Side-chain swaps in a minibinder against a Streptomyces TOPRIM domain protein

An isoleucine on a target helix, touched by both helices of a 63-residue minibinder, marks the centre of this site on the TOPRIM nucleotidyl transferase/hydrolase domain-containing protein from Streptomyces. All structures and effects on binding described here come from computation, not experiment.

Target sequence: MLHRGFFAHAAVLGEGTTDGALLEGCAERNGVNLGAEGITFVDVTGRDNLLLSHAIRSAMGVPRHVIFDGDAGLEERKRGSVRHLDGENRRDKEAAFEQQARKISGSNADLLGYLGESRSPWPATGSASMYTVCEDNLDTSLGEAWPSWGERKQQLIDAGEGVSDKNAATYREVARTADGIRRACFRRCWRTSGGWFADTWAHPASGPVAGAQGALHWLRCAE

Starting binder sequence: DPPDEDLDEEEFVDELLRRVRATFREVGLDADNPKLVAAFRAMLRDLYPEYRRAVEEYRRRHQ

Predicted structure:
């Protein structure tokens, strides 16, 4: 038997454990436990699996939201990392970076087309009921929208309570304790740092399978 | 009322693959790519334990 009500928990799909850790930390500072609200974060293995995982959950009748990075700055950063190389070795690596950028842009367009949006190869940061995209990546968006993020992370590192590399525990604790985040209206403060939370569960899932209601309780807590 | 019967792993995978392929056709994506189908089957098998837990939870809540 495969009832649509079997999966009462909504799914947030992301590319790494730090995305989930960030969201859990933000929820905690607002008095929200994601699991208690029926929200499960799913770390899909690899970027190519985001569309597939979203489609599977759609078929299962699970309310779902995908968070993905557009990686608009990735090629430039990679070219920078080989700027000191000479000759054919550098050219070969730069050609590979260009090919990777074409693959990423196609993946962005395919995912957005599947979600019913314009097939944009380099989408701007934005959110809708079924997805949230960061133009480059979540860390860049956080650094721009949350001035205290970097400072708090450094404080944890200096205290021996965090690390500089991507780390779920560090990200959760920074999200939980950094200054400058309030229990305020989520639409403006959360849009660039993962505003999926309210948008996903305030509206039924769009597309071929209707989902269960999302985090309406979280929206009410914003008042 | 007929008894509710759980899907075994193969039945679960086949039914959800059928639904996913129908969704792909509806939105104009290639539903018959063998590499894509293999990826769906692998992901669905990884999800089967979650289906089993959801069935048990549902039955516990609705007794």
């Amino acid at each position: 038997m495969l009832h649509r009500g079997f999966f009462a928990h909504a799914a947030v799909l992301g590319e790494g454990t730090t995305d989930g850790a960030l969201l859990e930390g933000c929820a905690e500072r607002n008095g929200v436990n994601l699991g208690a609200e029926g929200i499960t974060f799913v770390d899909v293995t690899g970027r190519d699996n985001l569309l597939l995982s979203h489609a599977i959950r759609s078929a299962m009748g699970v309310p779902r939201h995908v968070i993905f990075d557009g990686d608009a700055g990735l090629e430039e950063r990679k070219r920078g990392s080989v700027r000191h190389l000479d000759g054919e070795n550098r050219r070969d690596k730069e050609a590979a970076f260009e090919q990777q950028a074409r693959k990423i842009s196609g993946s962005n367009a395919d995912l957005l087309g599947y979600l019913g949006e314009s097939r944009s190869p380099w989408p701007a940061t934005g959110s809708a009921s079924m997805y949230t995209v960061c133009e480059d990546n979540l860390d860049t968006s956080l650094g721009e929208a949350w001035p205290s993020w970097g400072e708090r992370k450094q404080q944890l590192i200096d205290a021996g309570e965090g690390v500089s590399d991507k780390n779920a525990a560090t990200y959760r604790e920074v999200a939980r304790t950094a200054d400058g985040i309030r229990r305020a209206c989520f639409r403006r403060c959360w849009r660039t740092s993962g505003g999926w939370f309210a948008d996903t569960w305030a509206h039924p899932a769009s597309g071929p399978v209707a989902g269960a209601q999302g985090a309406l309780h979280w929206l009410r807590c914003a008042e | 009322d007929p008894p509710d019967e759980d899907l075994d792993e193969e039945e679960f995978v086949d039914e959800l693959l059928r639904r996913v392929r129908a969704t792909f056709r509806e939105v104009g994506l290639d539903a018959d790519n063998p590499k894509l189908v293999a990826a769906f089957r692998a992901m669905l098998r990884d999800l089967y334990p979650e289906y089993r837990r959801a069935v048990e939870e549902y039955r516990r809540r609705h007794q």

That isoleucine, I56, shares a nonpolar surface with target L51, L52, A55, A59 and M60. The binder covers it with L16, R19, V20 and F24 from helix 1 and L36, F40, M43 and L44 from helix 2. Farther along helix 2, binder Y51, A54, V55 and Y58 meet the target's N-terminal segment around F6. Each mutant is made from, and compared with, the best design so far, called the parent.

1. R59M replaces an arginine near the end of binder helix 2 that has no lasting contact with the target. The swap is predicted to be neutral, and the parent is retained. The methionine also stays clear of the target, and a new contact between binder R19 and target M1 brings no evident advantage.

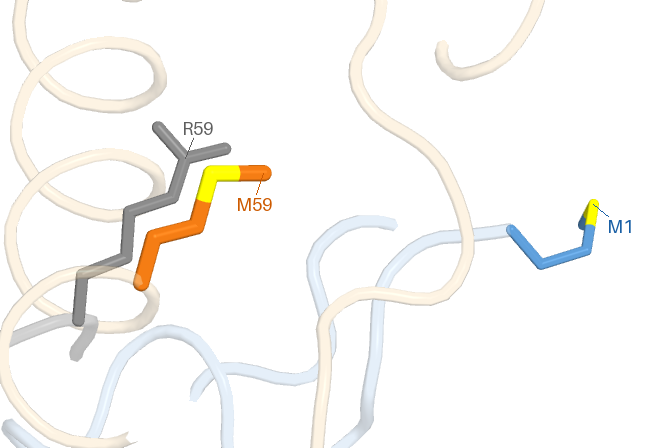
Binder swap R59M is shown with target M1, with the old side chain in gray, the new one in orange and the target in blue. Here and below, any dashes link polar atoms that lie close in one sampled model; the description keeps to bonds found in a majority of the models.

2. L29V shortens a leucine in the loop between the binder's helices, where it rests against target Y114. The mutant ranks lower and is set aside. It cannot be placed reliably on the target, so its contacts are unknown, but valine may lack the reach to cover this edge of the site.

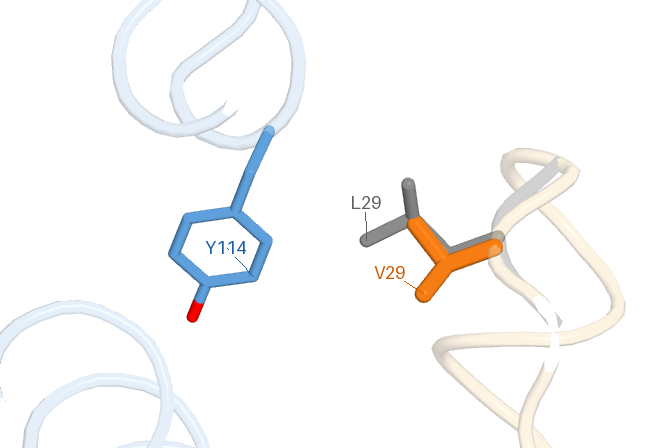
Binder swap L29V is overlaid on the parent's pose beside target Y114.

3. L16K+R19L alters neighbouring turns of binder helix 1. L16 touches target L2, A59 and M60, while R19 lies against L2 and A59 and hydrogen-bonds to the A59 backbone. The pair is predicted to diminish binding and is dropped. No dependable binding geometry emerges. Lysine would bring charge to a nonpolar patch, and a leucine side chain cannot donate arginine's hydrogen bond, so either swap or both could be responsible.

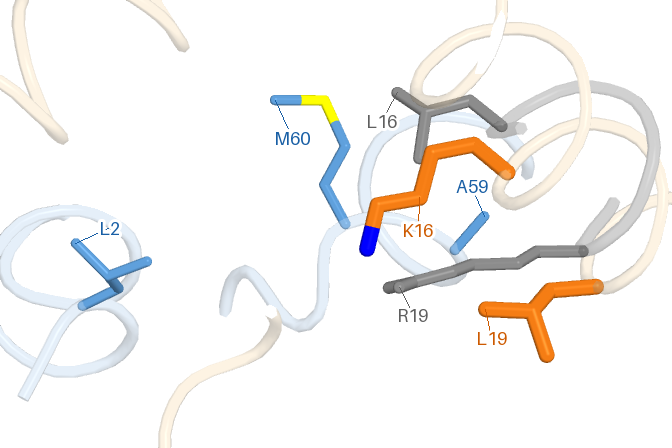
Binder swaps L16K+R19L are shown with target L2, A59 and M60.

4. E15R reverses the charge of a helix 1 residue that only grazes target L2. This mutant is a poorer predicted binder, and the parent stands. Its placement is uncertain, and so marginal a contact hardly explains the loss. The glutamate may instead help through its charge, perhaps by pairing with the binder's own R19 one turn away.

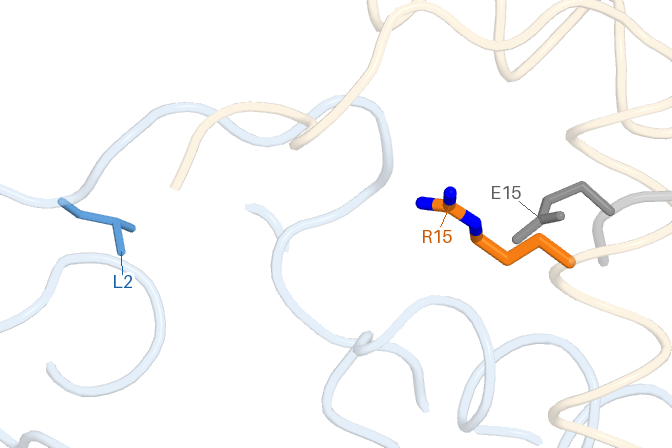
Binder swap E15R is shown beside target L2.

5. D14E lengthens an acidic side chain on helix 1 that makes no persistent target contact. The ranking is essentially unchanged, so D14 stays. Glutamate keeps the charge and likewise lies outside the interface, which probably accounts for the indifference.

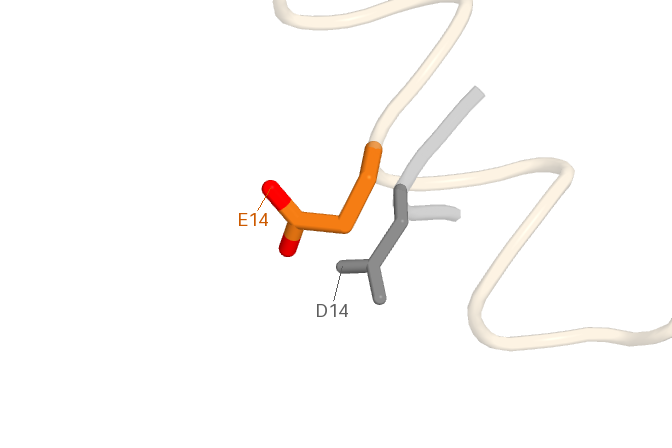
Binder swap D14E is shown with no target residue near enough to be drawn.

6. F40L exchanges an aromatic ring on helix 2, seated against target L52 and I56, for a smaller aliphatic side chain. The mutant ranks far higher and becomes the parent. L40 keeps the same partners, while binder F24 gains contact with target L52 and A55, and binder L29 with target L51. The ring may have propped the surfaces apart, whereas leucine lets its neighbours settle onto the target helix.

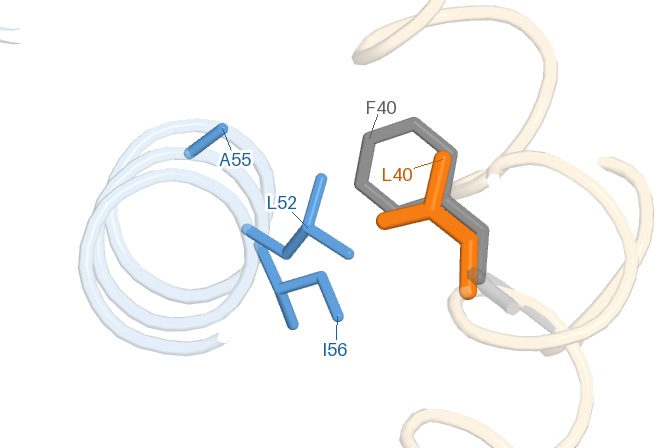
Binder swap F40L is shown with target L52, A55 and I56.

7. L29F enlarges the loop leucine, which in this parent touches target L51 and D110. The swap is predicted to be deleterious and is not kept. F29 holds those contacts and binder F24 reaches target Y114, but binder T23 and V27 lose Y114, and binder L16 loses target L2. The ring seems to disturb the surrounding fit. With valine also ranking lower, leucine appears well matched to this space in size and shape.

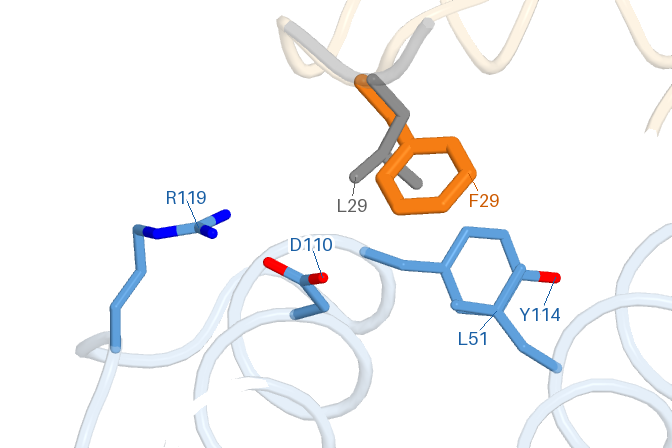
Binder swap L29F is shown with target L51, D110, Y114 and R119.

8. V20K puts a lysine in place of the helix 1 valine that sits against target A55 and I56. It is predicted to diminish binding sharply, and valine is retained. The mutant has no well-defined position on the target. A long, charged side chain would probably be crowded here, and would shed water without finding a polar partner.

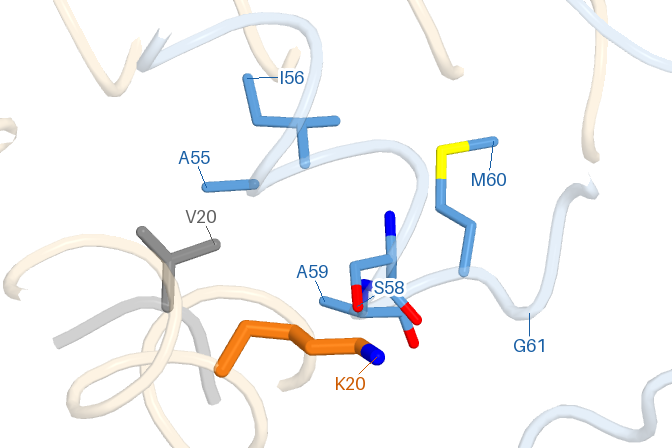
Binder swap V20K is overlaid on the parent's pose with target A55, I56, S58, A59, M60 and G61.

9. E15M makes a nonpolar residue of the helix 1 glutamate, which has no stable target contact in this parent. The mutant ranks lower and is discarded. Binder M15 does reach target L2, and binder R19 gains target M1, so the contacts do not explain the result. Arginine and methionine both remove a negative charge, consistent with a role for the acid itself.

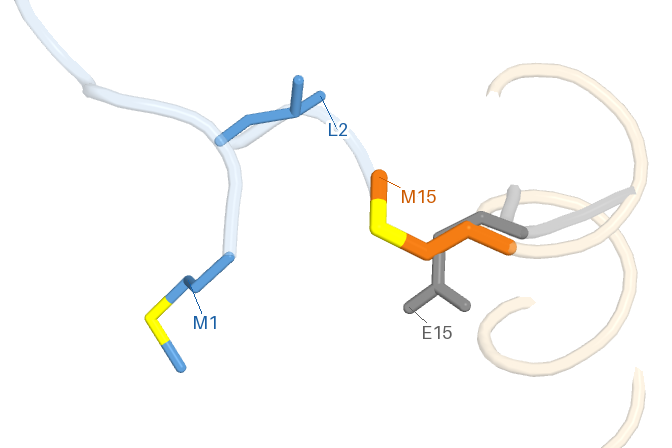
Binder swap E15M is shown with target M1 and L2.

10. A39K extends a helix 2 alanine that just brushes target L52. The swap is predicted to boost binding and is carried forward with F40L. K39 lies along L52 and hydrogen-bonds to target N49, although binder L16 and Y51 lose their packing against target L2. Lysine probably suits this border because its hydrocarbon stem covers a nonpolar residue while its amino group reaches a polar one.

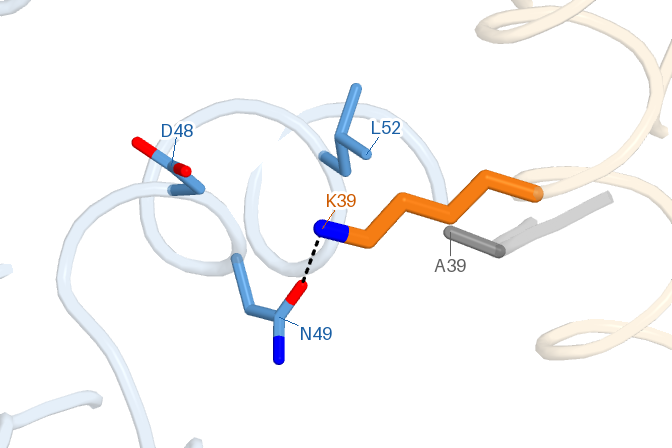
Binder swap A39K is shown with target D48, N49 and L52.

11. V20W introduces the largest aromatic side chain where the binder's valine meets target A55 and I56. The result is a far poorer predicted binder, leaving the parent in place. No trustworthy arrangement of the complex is obtained. Since tryptophan is largely nonpolar, bulk is the likely problem where the helices approach closely.

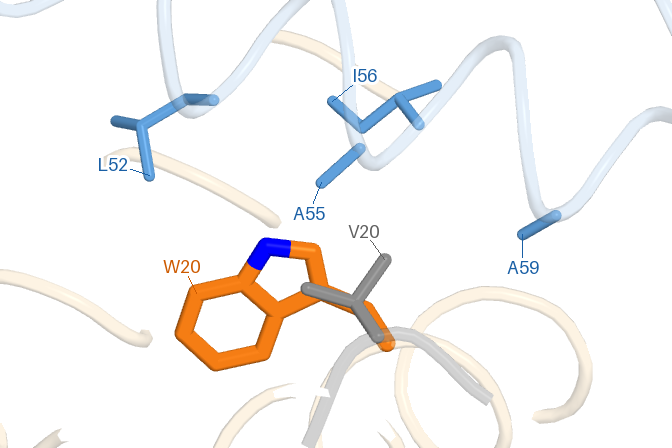
Binder swap V20W is shown with target L52, A55, I56 and A59.

12. V20F+E50N replaces the same valine, against target A55 and I56, together with a helix 2 glutamate that does not steadily engage the target. The combination is predicted to be strongly deleterious, and neither swap is kept. The binding mode is unresolved. Crowding by phenylalanine would agree with the lysine and tryptophan mutants, though a contribution from E50N cannot be excluded.

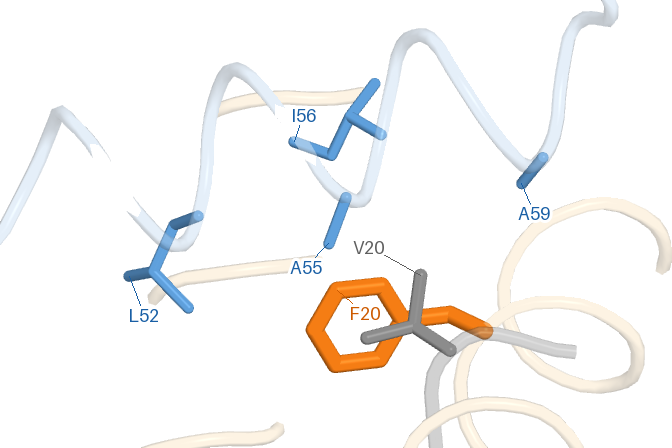
Binder swap V20F is shown with target L52, A55, I56 and A59.

13. L16V+L44I places a β-branched residue in each binder helix. In the parent, L16 touches target A59 and M60, and L44 touches target I56. This mutant is a better predicted binder and becomes the parent. V16 contacts target L2 and M60, and I44 remains on I56. In the binder's N-terminal loop, E5 gains a backbone-to-backbone hydrogen bond with target M1, and L7 settles against target M1 and L2. Reshaped packing may help seat that loop, but this comparison alone cannot apportion the credit.

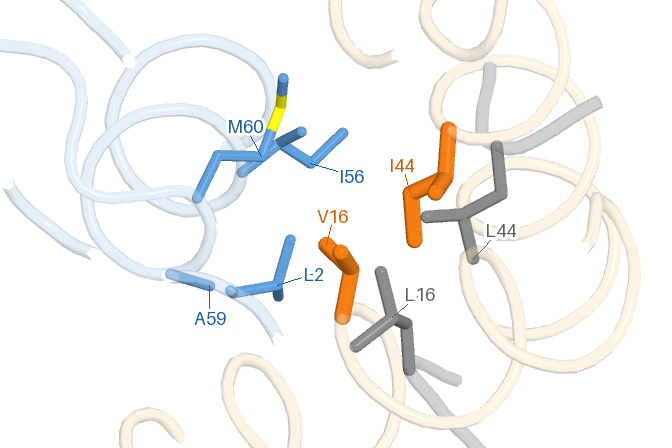
Binder swaps L16V+L44I are shown with target L2, I56, A59 and M60.

14. V16L restores leucine where the binder's valine touches target L2 and M60, leaving I44 in place. The mutant ranks about level with the parent, which keeps V16. Leucine adds target A59 to those contacts, while binder F12 loses target M60 and binder Y58 loses target G5. Because either residue serves at position 16, the preceding gain probably owes more to L44I.

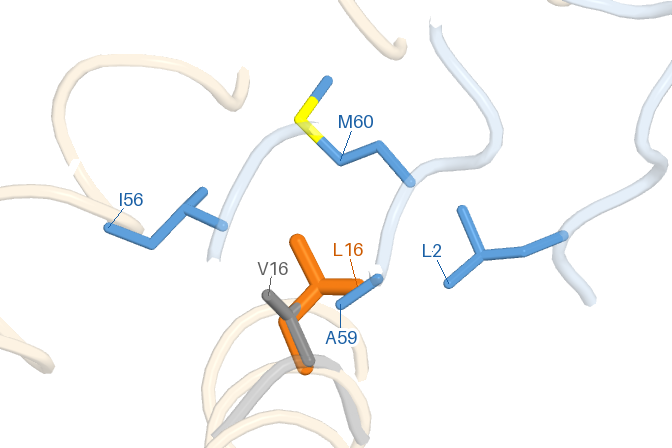
Binder swap V16L is shown with target L2, I56, A59 and M60.

15. L36E substitutes an acid for a helix 2 leucine that leans on target L52. Predicted binding changes little, and L36 is retained. The glutamate only skims L52, binder F24 loses target A55, and binder R61 loses its hydrogen bond to the backbone of target G5. These losses carry no evident cost; position 36 may be peripheral enough for a charge to stay in water.

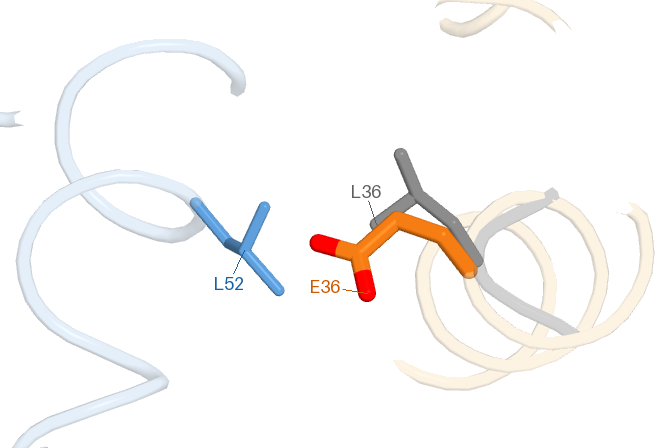
Binder swap L36E is shown beside target L52.

16. L7I shifts the branch point of a leucine in the binder's N-terminal loop that contacts target M1 and L2. The swap is predicted to be neutral and is not adopted. I7 keeps only L2, binder E5 and Y51 lose hydrogen bonds to the M1 backbone, and binder V16 loses L2. In exchange, binder P3 meets target H3, and binder R19 hydrogen-bonds to the L2 backbone while nearing the like-charged target R4. Gains and losses appear to cancel in what may be an adaptable region.

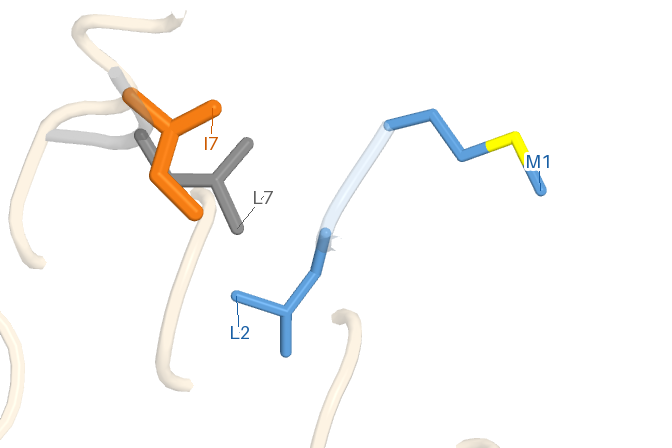
Binder swap L7I is shown with target M1 and L2.

The best design overall is mutant 13, which carries L16V+A39K+L44I along with F40L and ranks far higher than the starting binder. Its interface is predicted with confidence.

Final binder sequence: DPPDEDLDEEEFVDEVLRRVRATFREVGLDADNPKLVAKLRAMIRDLYPEYRRAVEEYRRRHQ

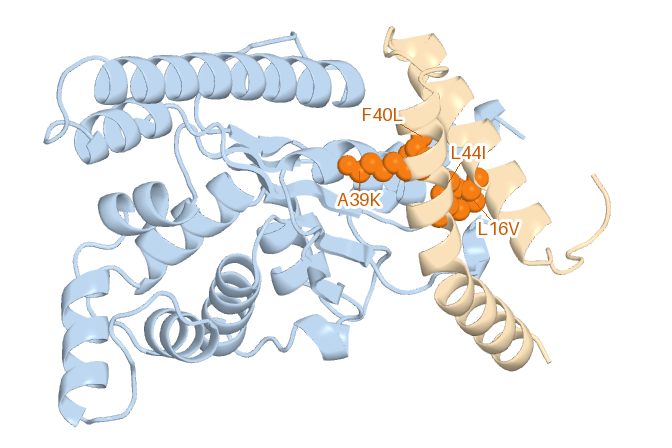
The whole final complex is shown with the target in pale blue, the binder in pale orange and the side chains that differ from the start as orange spheres.

For this target, the predictions favor closely fitted aliphatic side chains over L52, A55 and I56. On the binder, that means a compact valine at 20, leucine rather than phenylalanine at 40, and probably isoleucine at 44, with F24 and M43 completing the cover. At the edges, they favor leucine at 29 against target L51 and D110, and lysine at 39 to span target L52 and N49. Binder R19 on the target A59 backbone, and Y51 and Y58 around target F6, also carry the modelled interface, although none is varied alone.

Binder position 16 accepts valine or leucine, and positions 7, 14, 36 and 59 tolerate the swaps tried. The predictions argue against bulk or charge at 20, a smaller or aromatic residue at 29, removal of the acid at 15, and L16K+R19L in combination. At this site, the fit of a nonpolar side chain appears to matter more than its sheer surface area.